# Editing a minibinder against Cas2

The target is the bacterial CRISPR-associated endoribonuclease Cas2.

Target sequence: MRILVLLNPTNKKGTKAAYTELRKFLIKDGYVLLQSEVFMRITNNRKGAEKHLNRIKPYIPNTGTVRIMRLTEKQFCNMGLYQAEEDYQESIVGINDYIML

Starting binder: SEEEVRRFLRARAERAVRAGLTADGIPEVTAQVPEEYRPLYLQALAQEFAREGRLYEAVSALFDRALETGETDVEEFS

Predicted starting complex, target first:
Amino acid sequence: MRILVLLNPTNKKGTKAAYTELRKFLIKDGYVLLQSEVFMRITNNRKGAEKHLNRIKPYIPNTGTVRIMRLTEKQFCNMGLYQAEEDYQESIVGINDYIML
Amino acid sequence: SEEEVRRFLRARAERAVRAGLTADGIPEVTAQVPEEYRPLYLQALAQEFAREGRLYEAVSALFDRALETGETDVEEFS
Repeated sequence: MRILVLLNPTNKKGTKAAYTELRKFLIKDGYVLLQSEVFMRITNNRKGAEKHLNRIKPYIPNTGTVRIMRLTEKQFCNMGLYQAEEDYQESIVGINDYIML
Repeated sequence: SEEEVRRFLRARAERAVRAGLTADGIPEVTAQVPEEYRPLYLQALAQEFAREGRLYEAVSALFDRALETGETDVEEFS
């Protein structure tokens, strides 16, 4: 399973600090930053995905928007998220493929 | 045929992305497509965004597709 997290903070006072704490938590909890405001985590199954989602909830700010999508491996592959294969081959060196998508 | 519809929607998605479509504009352009074809259009948009390396927009289109179809687990907090 994969969990995709999209962050859309506003420019309201205090929002930057709250989203900084959320980003720190996401990295600590094993998410990788694919692009600005796009985080992904791999989990073993749906129950694992639910546990990670429950850990995110306390960090969700009262401002801005957080969107979360849970995908099977087949769904992730079929959605064409590897669409930038040429950019992928040019932009990465080594084993960190998901970081550079 | 379904093949012709897919080809048409892909061409439409390509034009929209080239014209500067952003994540905020996805609902408006999707509403212009008949309801039964909206998931196919959103998938085409996501693929075009991904081809340009615009992953946030690609995932935004996929999120909206999940809302239309109910086939994918999504949540939104605001």

All structures and outcomes here come from computer prediction, not measurement.

## Tyr56Phe/Asp73Glu

Problem: Binder Tyr56 touches target Leu6, Glu37 and Val38 and hydrogen-bonds to Leu7's backbone. Binder Asp73 salt-bridges target Arg46. Would this candidate improve predicted binding?

Solution: No, it is a lateral change. Phe56 loses the hydrogen bond but adds target Asn8, and Glu73 bridges both Arg46 and Arg70. Keeping the ring and charge may suffice. The parent sequence, the best design so far, changes only when a candidate beats it.

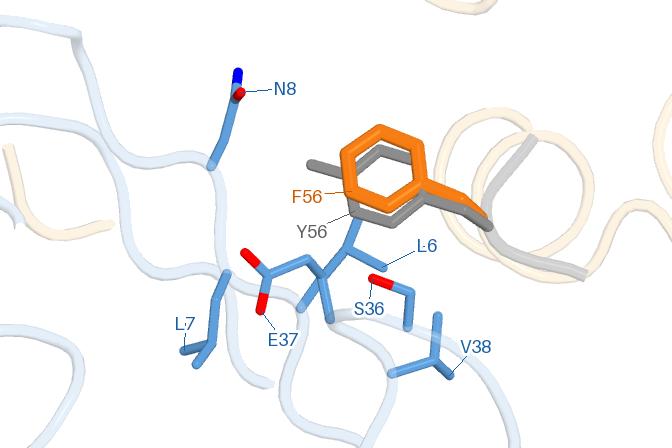
Tyr56Phe beside target Leu6, Leu7, Asn8, Glu37 and Val38, with the old side chain gray, the new orange and the target blue. In every panel, a dashed line is a polar contact in that particular model; some don't hold up in repeat predictions, and the text doesn't count them.

## Gly53Ala/Tyr56Phe/Glu75Trp

Problem: The backbones of binder Gly53 and Glu75 hydrogen-bond to target Gln35 and Ile68, respectively, and Tyr56's side chain to Leu7. Is this candidate a predicted improvement?

Solution: No, it is a large step backward. Trp75 packs against target Leu53, Ile68 and Arg70, but the binder shifts, and its residues 53 and 55 lose their bonds to Gln35. Phe56 was tolerated earlier, so suspicion falls on the other edits.

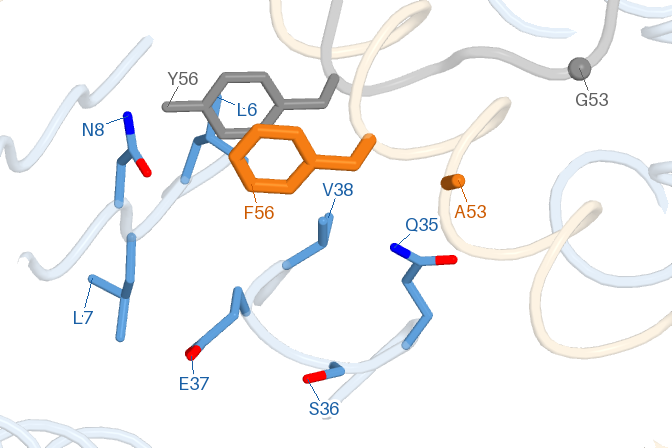
Tyr56Phe and Gly53Ala near target Leu6, Gln35 and Glu37.

## Gln47His/Glu71Leu

Problem: Binder Gln47 has no stable contact, and Glu71 grazes target Gln75. Does the model rate these edits helpful, harmful or neutral?

Solution: Neutral. His47 reaches target Leu101 and Leu71 still only grazes, suggesting these peripheral contacts matter little.

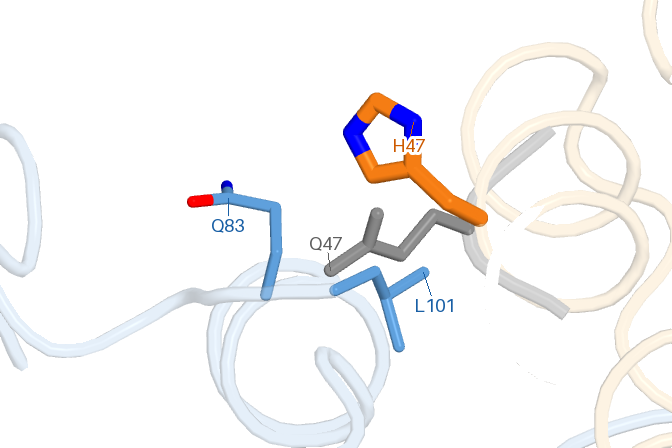
Gln47His near target Gln83 and Leu101.

## Leu62Phe/Glu75Leu

Problem: Binder Leu62 rests against target Met69 and Met79, while Glu75 pairs backbones with Ile68. What happens to predicted binding?

Solution: It is severely impaired, and no reliable complex emerges. Phenylalanine may crowd the methionines, though either edit could be responsible.

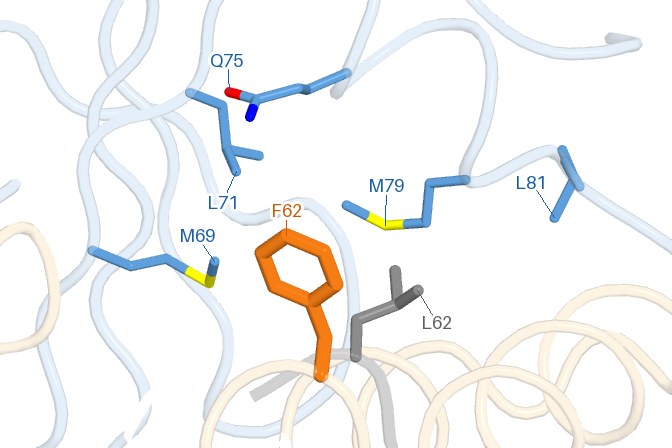
Leu62Phe near target Met69 and Met79.

## Val59Leu/Glu71Asp

Problem: Binder Val59, in helix 4, contacts target Leu4 and Leu6, and loop residue Glu71 skims target Gln75. What is the computed verdict?

Solution: Favourable: predicted binding improves, and both edits enter the parent sequence. Their partners stay the same, while binder Leu62 leaves target Met69. Leucine may fill the hydrophobic strand surface better, but neither edit is tested alone.

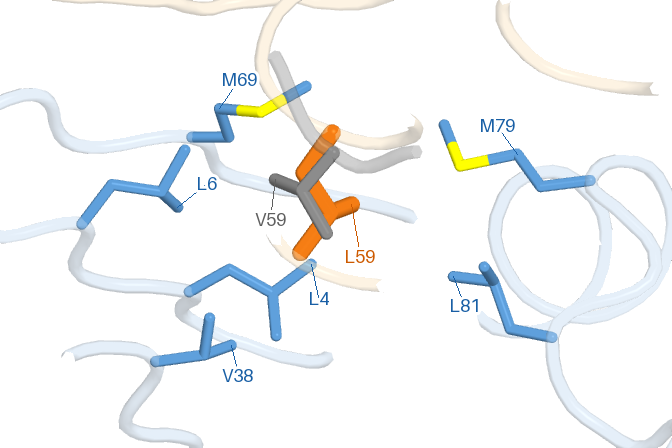
Val59Leu beside target Leu4 and Leu6.

## Arg51Phe/Phe63Tyr/Val74Ile

Problem: Binder Arg51 brushes target Gln83, Phe63 lies against Arg67 and Met69, and Val74 also touches Met69. Are these edits likely to harm modelled binding?

Solution: Yes, greatly. Phe51 makes no lasting contact, while Tyr63 and Ile74 keep the old partners. The contacts leave so large a drop unexplained.

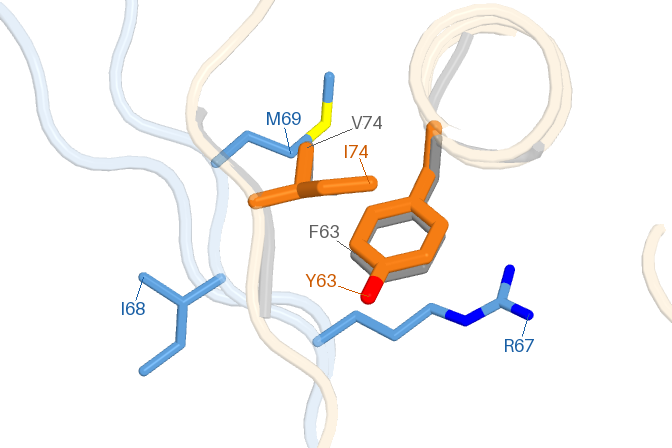
Phe63Tyr and Val74Ile by target Arg67 and Met69.

## Ser60Ile/Glu76Leu

Problem: Binder Ser60 grazes target Leu6 and Arg67, while Glu76 touches Thr65 and salt-bridges Arg67. Would this swap improve predicted binding?

Solution: No, it is a major setback. Ile60 packs against target Leu6 and Arg67, but Leu76 cannot form the bridge, and the binder shifts, losing its Gln35 bonds. Arg67 probably prefers a charged partner.

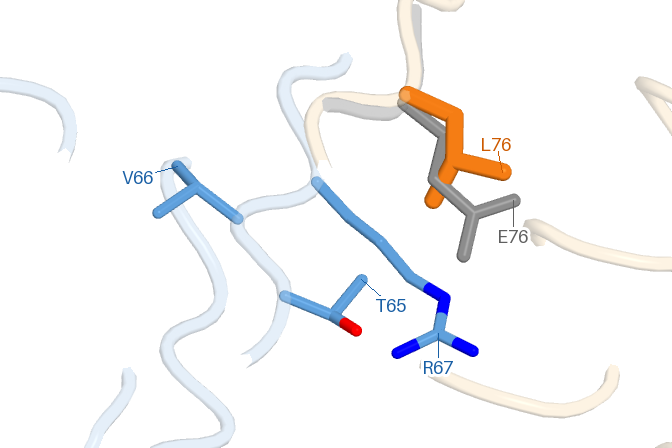
Glu76Leu beside target Thr65 and Arg67.

## Ala50Ser/Gly53Tyr

Problem: Binder Ala50 skims target Met79, Gly80 and Gln83, and Gly53's backbone bonds to Gln35. Does this candidate beat the parent sequence in the model?

Solution: No, it is on par. Ser50 makes only glancing contact, while Tyr53 keeps the bond and reaches target Ile95. Glycine is apparently not essential here.

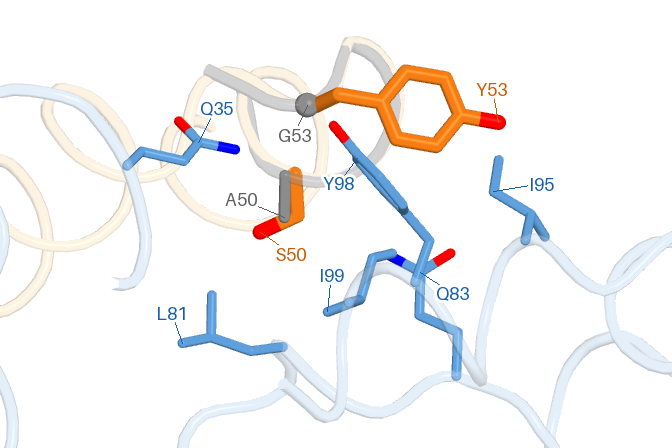
Gly53Tyr and Ala50Ser near target Gln35, Leu81 and Ile95, with the old binder laid onto the new pose.

## Tyr56Gln/Leu62Ile/Asp73Trp

Problem: Binder Tyr56 covers target Leu6, Leu7, Glu37 and Val38, Leu62 touches Met79, and Asp73 now bridges Arg46 and Arg70. Are these edits predicted to help, hurt or do neither?

Solution: They hurt badly. Gln56 keeps the Leu7 hydrogen bond but packs only against Val38. Ile62 and Trp73 gain hydrophobic contacts, which apparently cannot replace the lost ring and salt bridges.

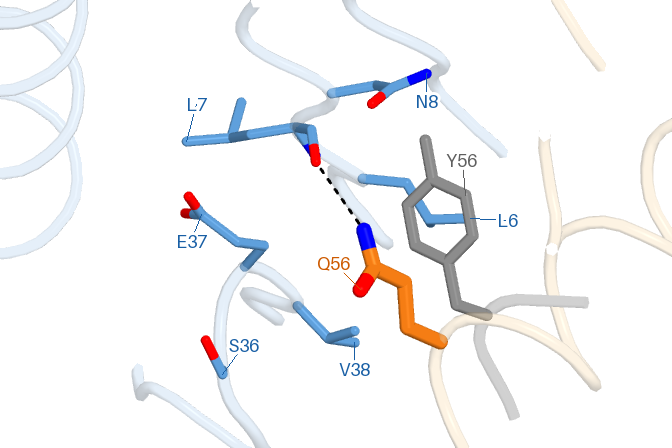
Tyr56Gln among target Leu6, Leu7, Glu37 and Val38.

## Arg51Gln/Leu62Asp/Asp73Leu

Problem: Binder Arg51 grazes target Gln83, Leu62 contacts Met79, and Asp73 pairs with Arg46 and Arg70. How does predicted binding respond?

Solution: It is sharply impaired, with no dependable placement of the binder. Putting charge against methionine and removing it beside arginines are both plausible causes.

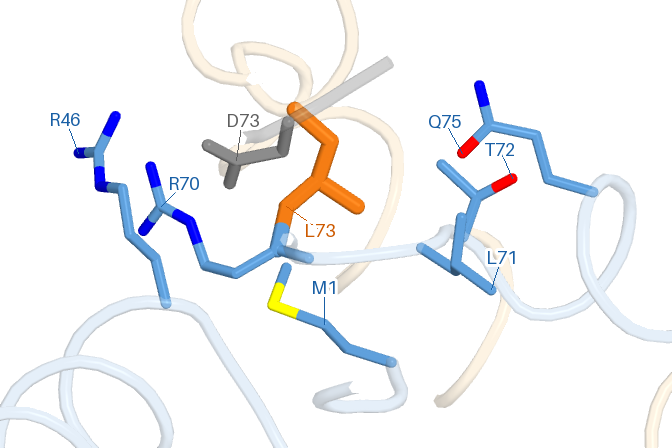
Asp73Leu near target Arg46 and Arg70.

## Leu55Met/Leu62Phe/Phe63Arg

Problem: Binder Leu55 nestles against target Leu34, Gln35, Val38 and Leu81, Leu62 against Met79, and Phe63 against Arg67 and Met69. What is the verdict?

Solution: Very unfavourable: the model cannot settle on a complex. Three packing residues change together, and Arg63 might also repel target Arg67.

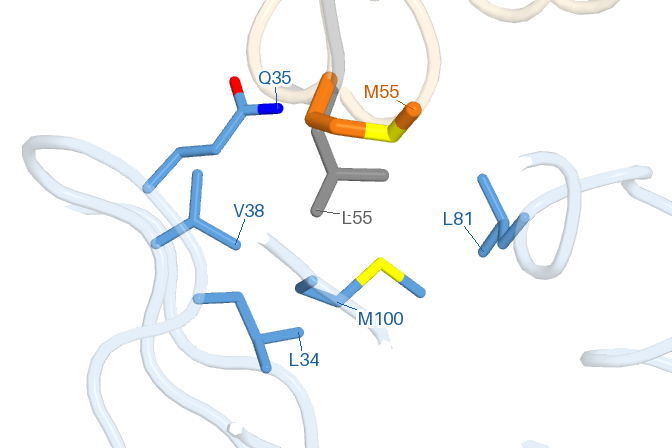
Leu55Met near target Leu34, Gln35, Val38 and Leu81, with the candidate laid onto the earlier design's pose.

## Leu62Ala/Phe63Trp

Problem: Binder Leu62 contacts target Met79, and Phe63 contacts Arg67 and Met69. Is harm to predicted binding likely?

Solution: Yes. Trp63 keeps its partners and adds a hydrogen bond to target Ile68's backbone, but Ala62 hardly reaches the methionines. Lost packing may outweigh the new bond.

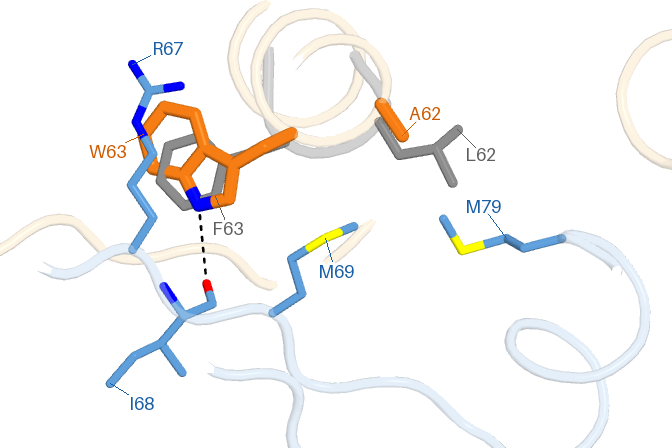
Phe63Trp and Leu62Ala near target Arg67, Ile68, Met69 and Met79.

## Gln43Phe/Ala50Leu/Thr72Val

Problem: Binder Gln43 has no stable contact, Ala50 skims target Met79, Gly80 and Gln83, and Thr72 skims Arg70, Leu71 and Gln75. Would this candidate improve predicted binding?

Solution: Yes, and all three edits join the parent sequence. Leu50 packs against target Gly80 and Leu81, Val72 meets Met79, and Phe43 brushes Asn78 and Met79. Binder Gln47 also bonds to Met79's backbone. Together they probably cover this hydrophobic patch better.

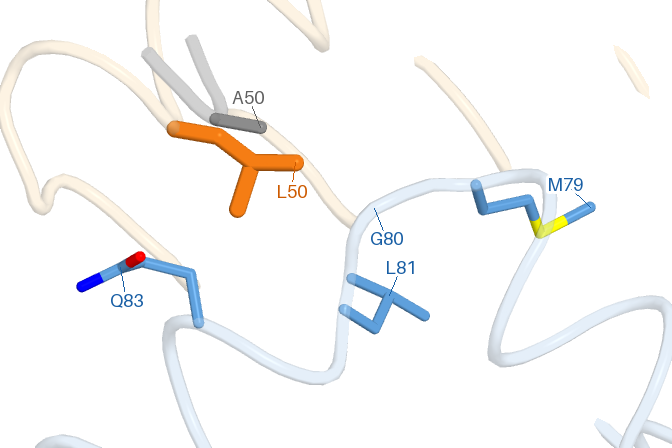
Ala50Leu beside target Met79, Gly80 and Leu81.

## Ser60Glu/Phe63Tyr/Asp64Asn

Problem: Binder Ser60 grazes target Arg67, Phe63 packs against it, and Asp64 salt-bridges it. Is this candidate a predicted improvement?

Solution: No, it is a step backward. Glu60 takes over the bridge, Asn64 disengages, and Tyr63 keeps its partners. The relocated charge or added hydroxyl may fit less well.

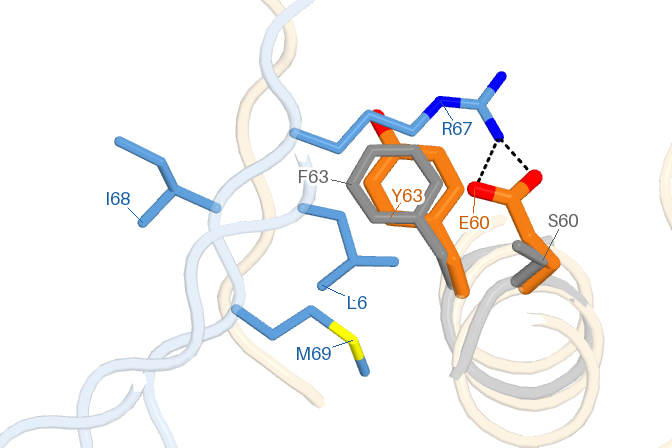
Phe63Tyr and Ser60Glu near target Leu6, Arg67 and Met69.

## Leu50Glu/Phe63His/Glu75Asp

Problem: Binder Leu50 touches target Gly80 and Leu81, Phe63 touches Arg67 and Met69, and Glu75 pairs backbones with Ile68. Does the model rate these edits helpful, harmful or neutral?

Solution: Very harmful. Asp75 gains a bridge to target Arg70, but binder Asp73 loses its own, and Asp64 releases Arg67. Glu50 leaves Leu81, and it and His63 probably suit their hydrophobic neighbours poorly.

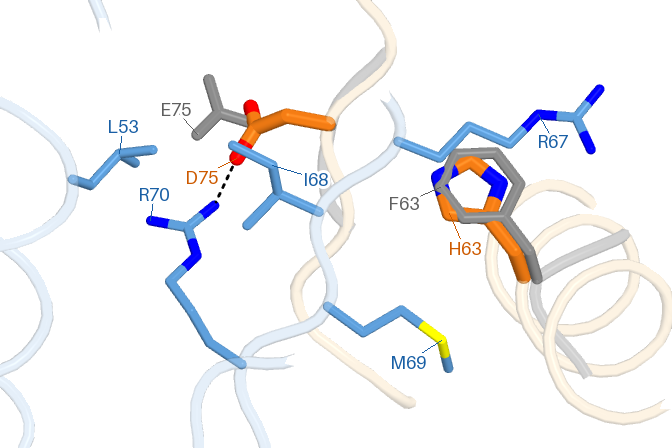
Glu75Asp and Phe63His near target Arg67, Met69 and Arg70.

## Asp73Thr/Glu76Lys

Problem: Binder Asp73 bridges target Arg46 and Arg70, and Glu76 bridges Arg67. What is the effect on predicted binding?

Solution: It is impaired. Thr73 and Lys76 still pack, but their bridges vanish, as does binder Asp64's. Lost charge complementarity is the likely cause.

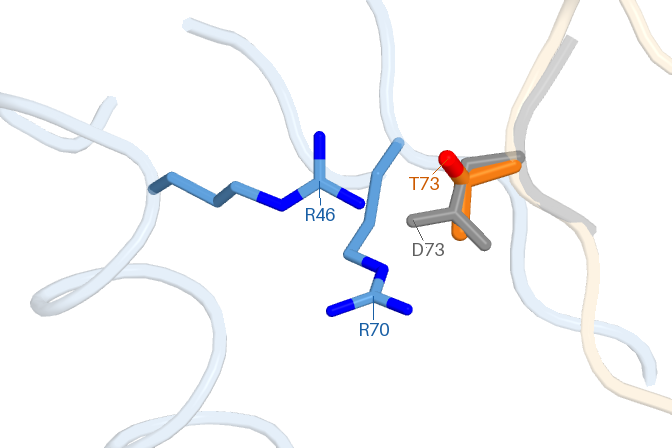
Asp73Thr beside target Arg46 and Arg70.

## Asp73Asn/Val74Ala

Problem: Binder Asp73 pairs with target Arg46 and Arg70, and Val74 rests against Met69. What is the computed verdict?

Solution: Unfavourable, with weaker predicted binding. Asn73 hydrogen-bonds to target Arg70 without bridging either arginine, and Ala74 only grazes Met69. Either loss could account for it.

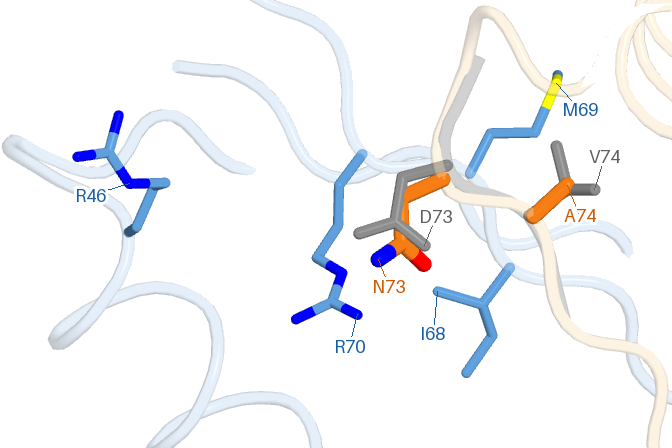
Asp73Asn and Val74Ala near target Arg46, Met69 and Arg70.

## What Cas2 wants from a binder

The best design carries Gln43Phe/Ala50Leu/Val59Leu/Glu71Asp/Thr72Val and is predicted to bind better than the start, with a confidently modelled interface.

Final binder: SEEEVRRFLRARAERAVRAGLTADGIPEVTAQVPEEYRPLYLFALAQEFLREGRLYEALSALFDRALETGDVDVEEFS

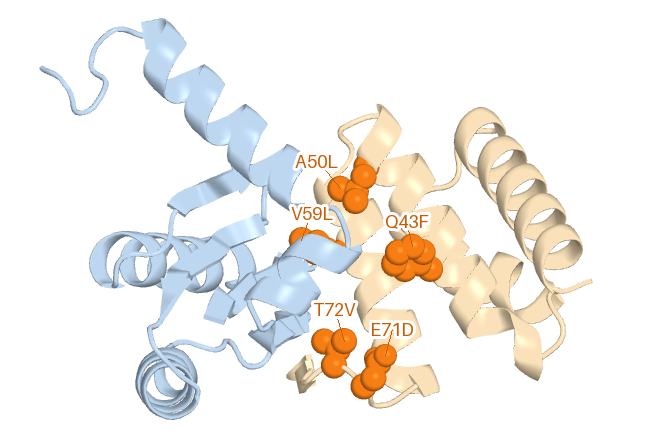
The final complex, with the target pale blue, the binder pale orange and the changed side chains as orange spheres.

The predictions favour a hydrophobic face on binder helix 4: Leu55 by target Leu34 and Val38, a ring at 56, Leu59 against Leu4 and Leu6, Leu62 against Met79, and Phe63 over Arg67 and Met69. They also favour nonpolar side chains at binder 50, 72 and 74, covering target Leu81, Met79 and Met69.

Acidic residues at binder 64, 73 and 76 complement target Arg46, Arg67 and Arg70. Backbone bonds hold binder 53 and 55 to target Gln35, and binder 73, 75 and 77 to target Arg70, Ile68 and Val66.

The predictions argue against removing those charges or replacing binder Leu62, Phe63 or Glu75, although edits always come in groups, leaving individual blame uncertain. New contacts rarely appear to repay the loss of established ones.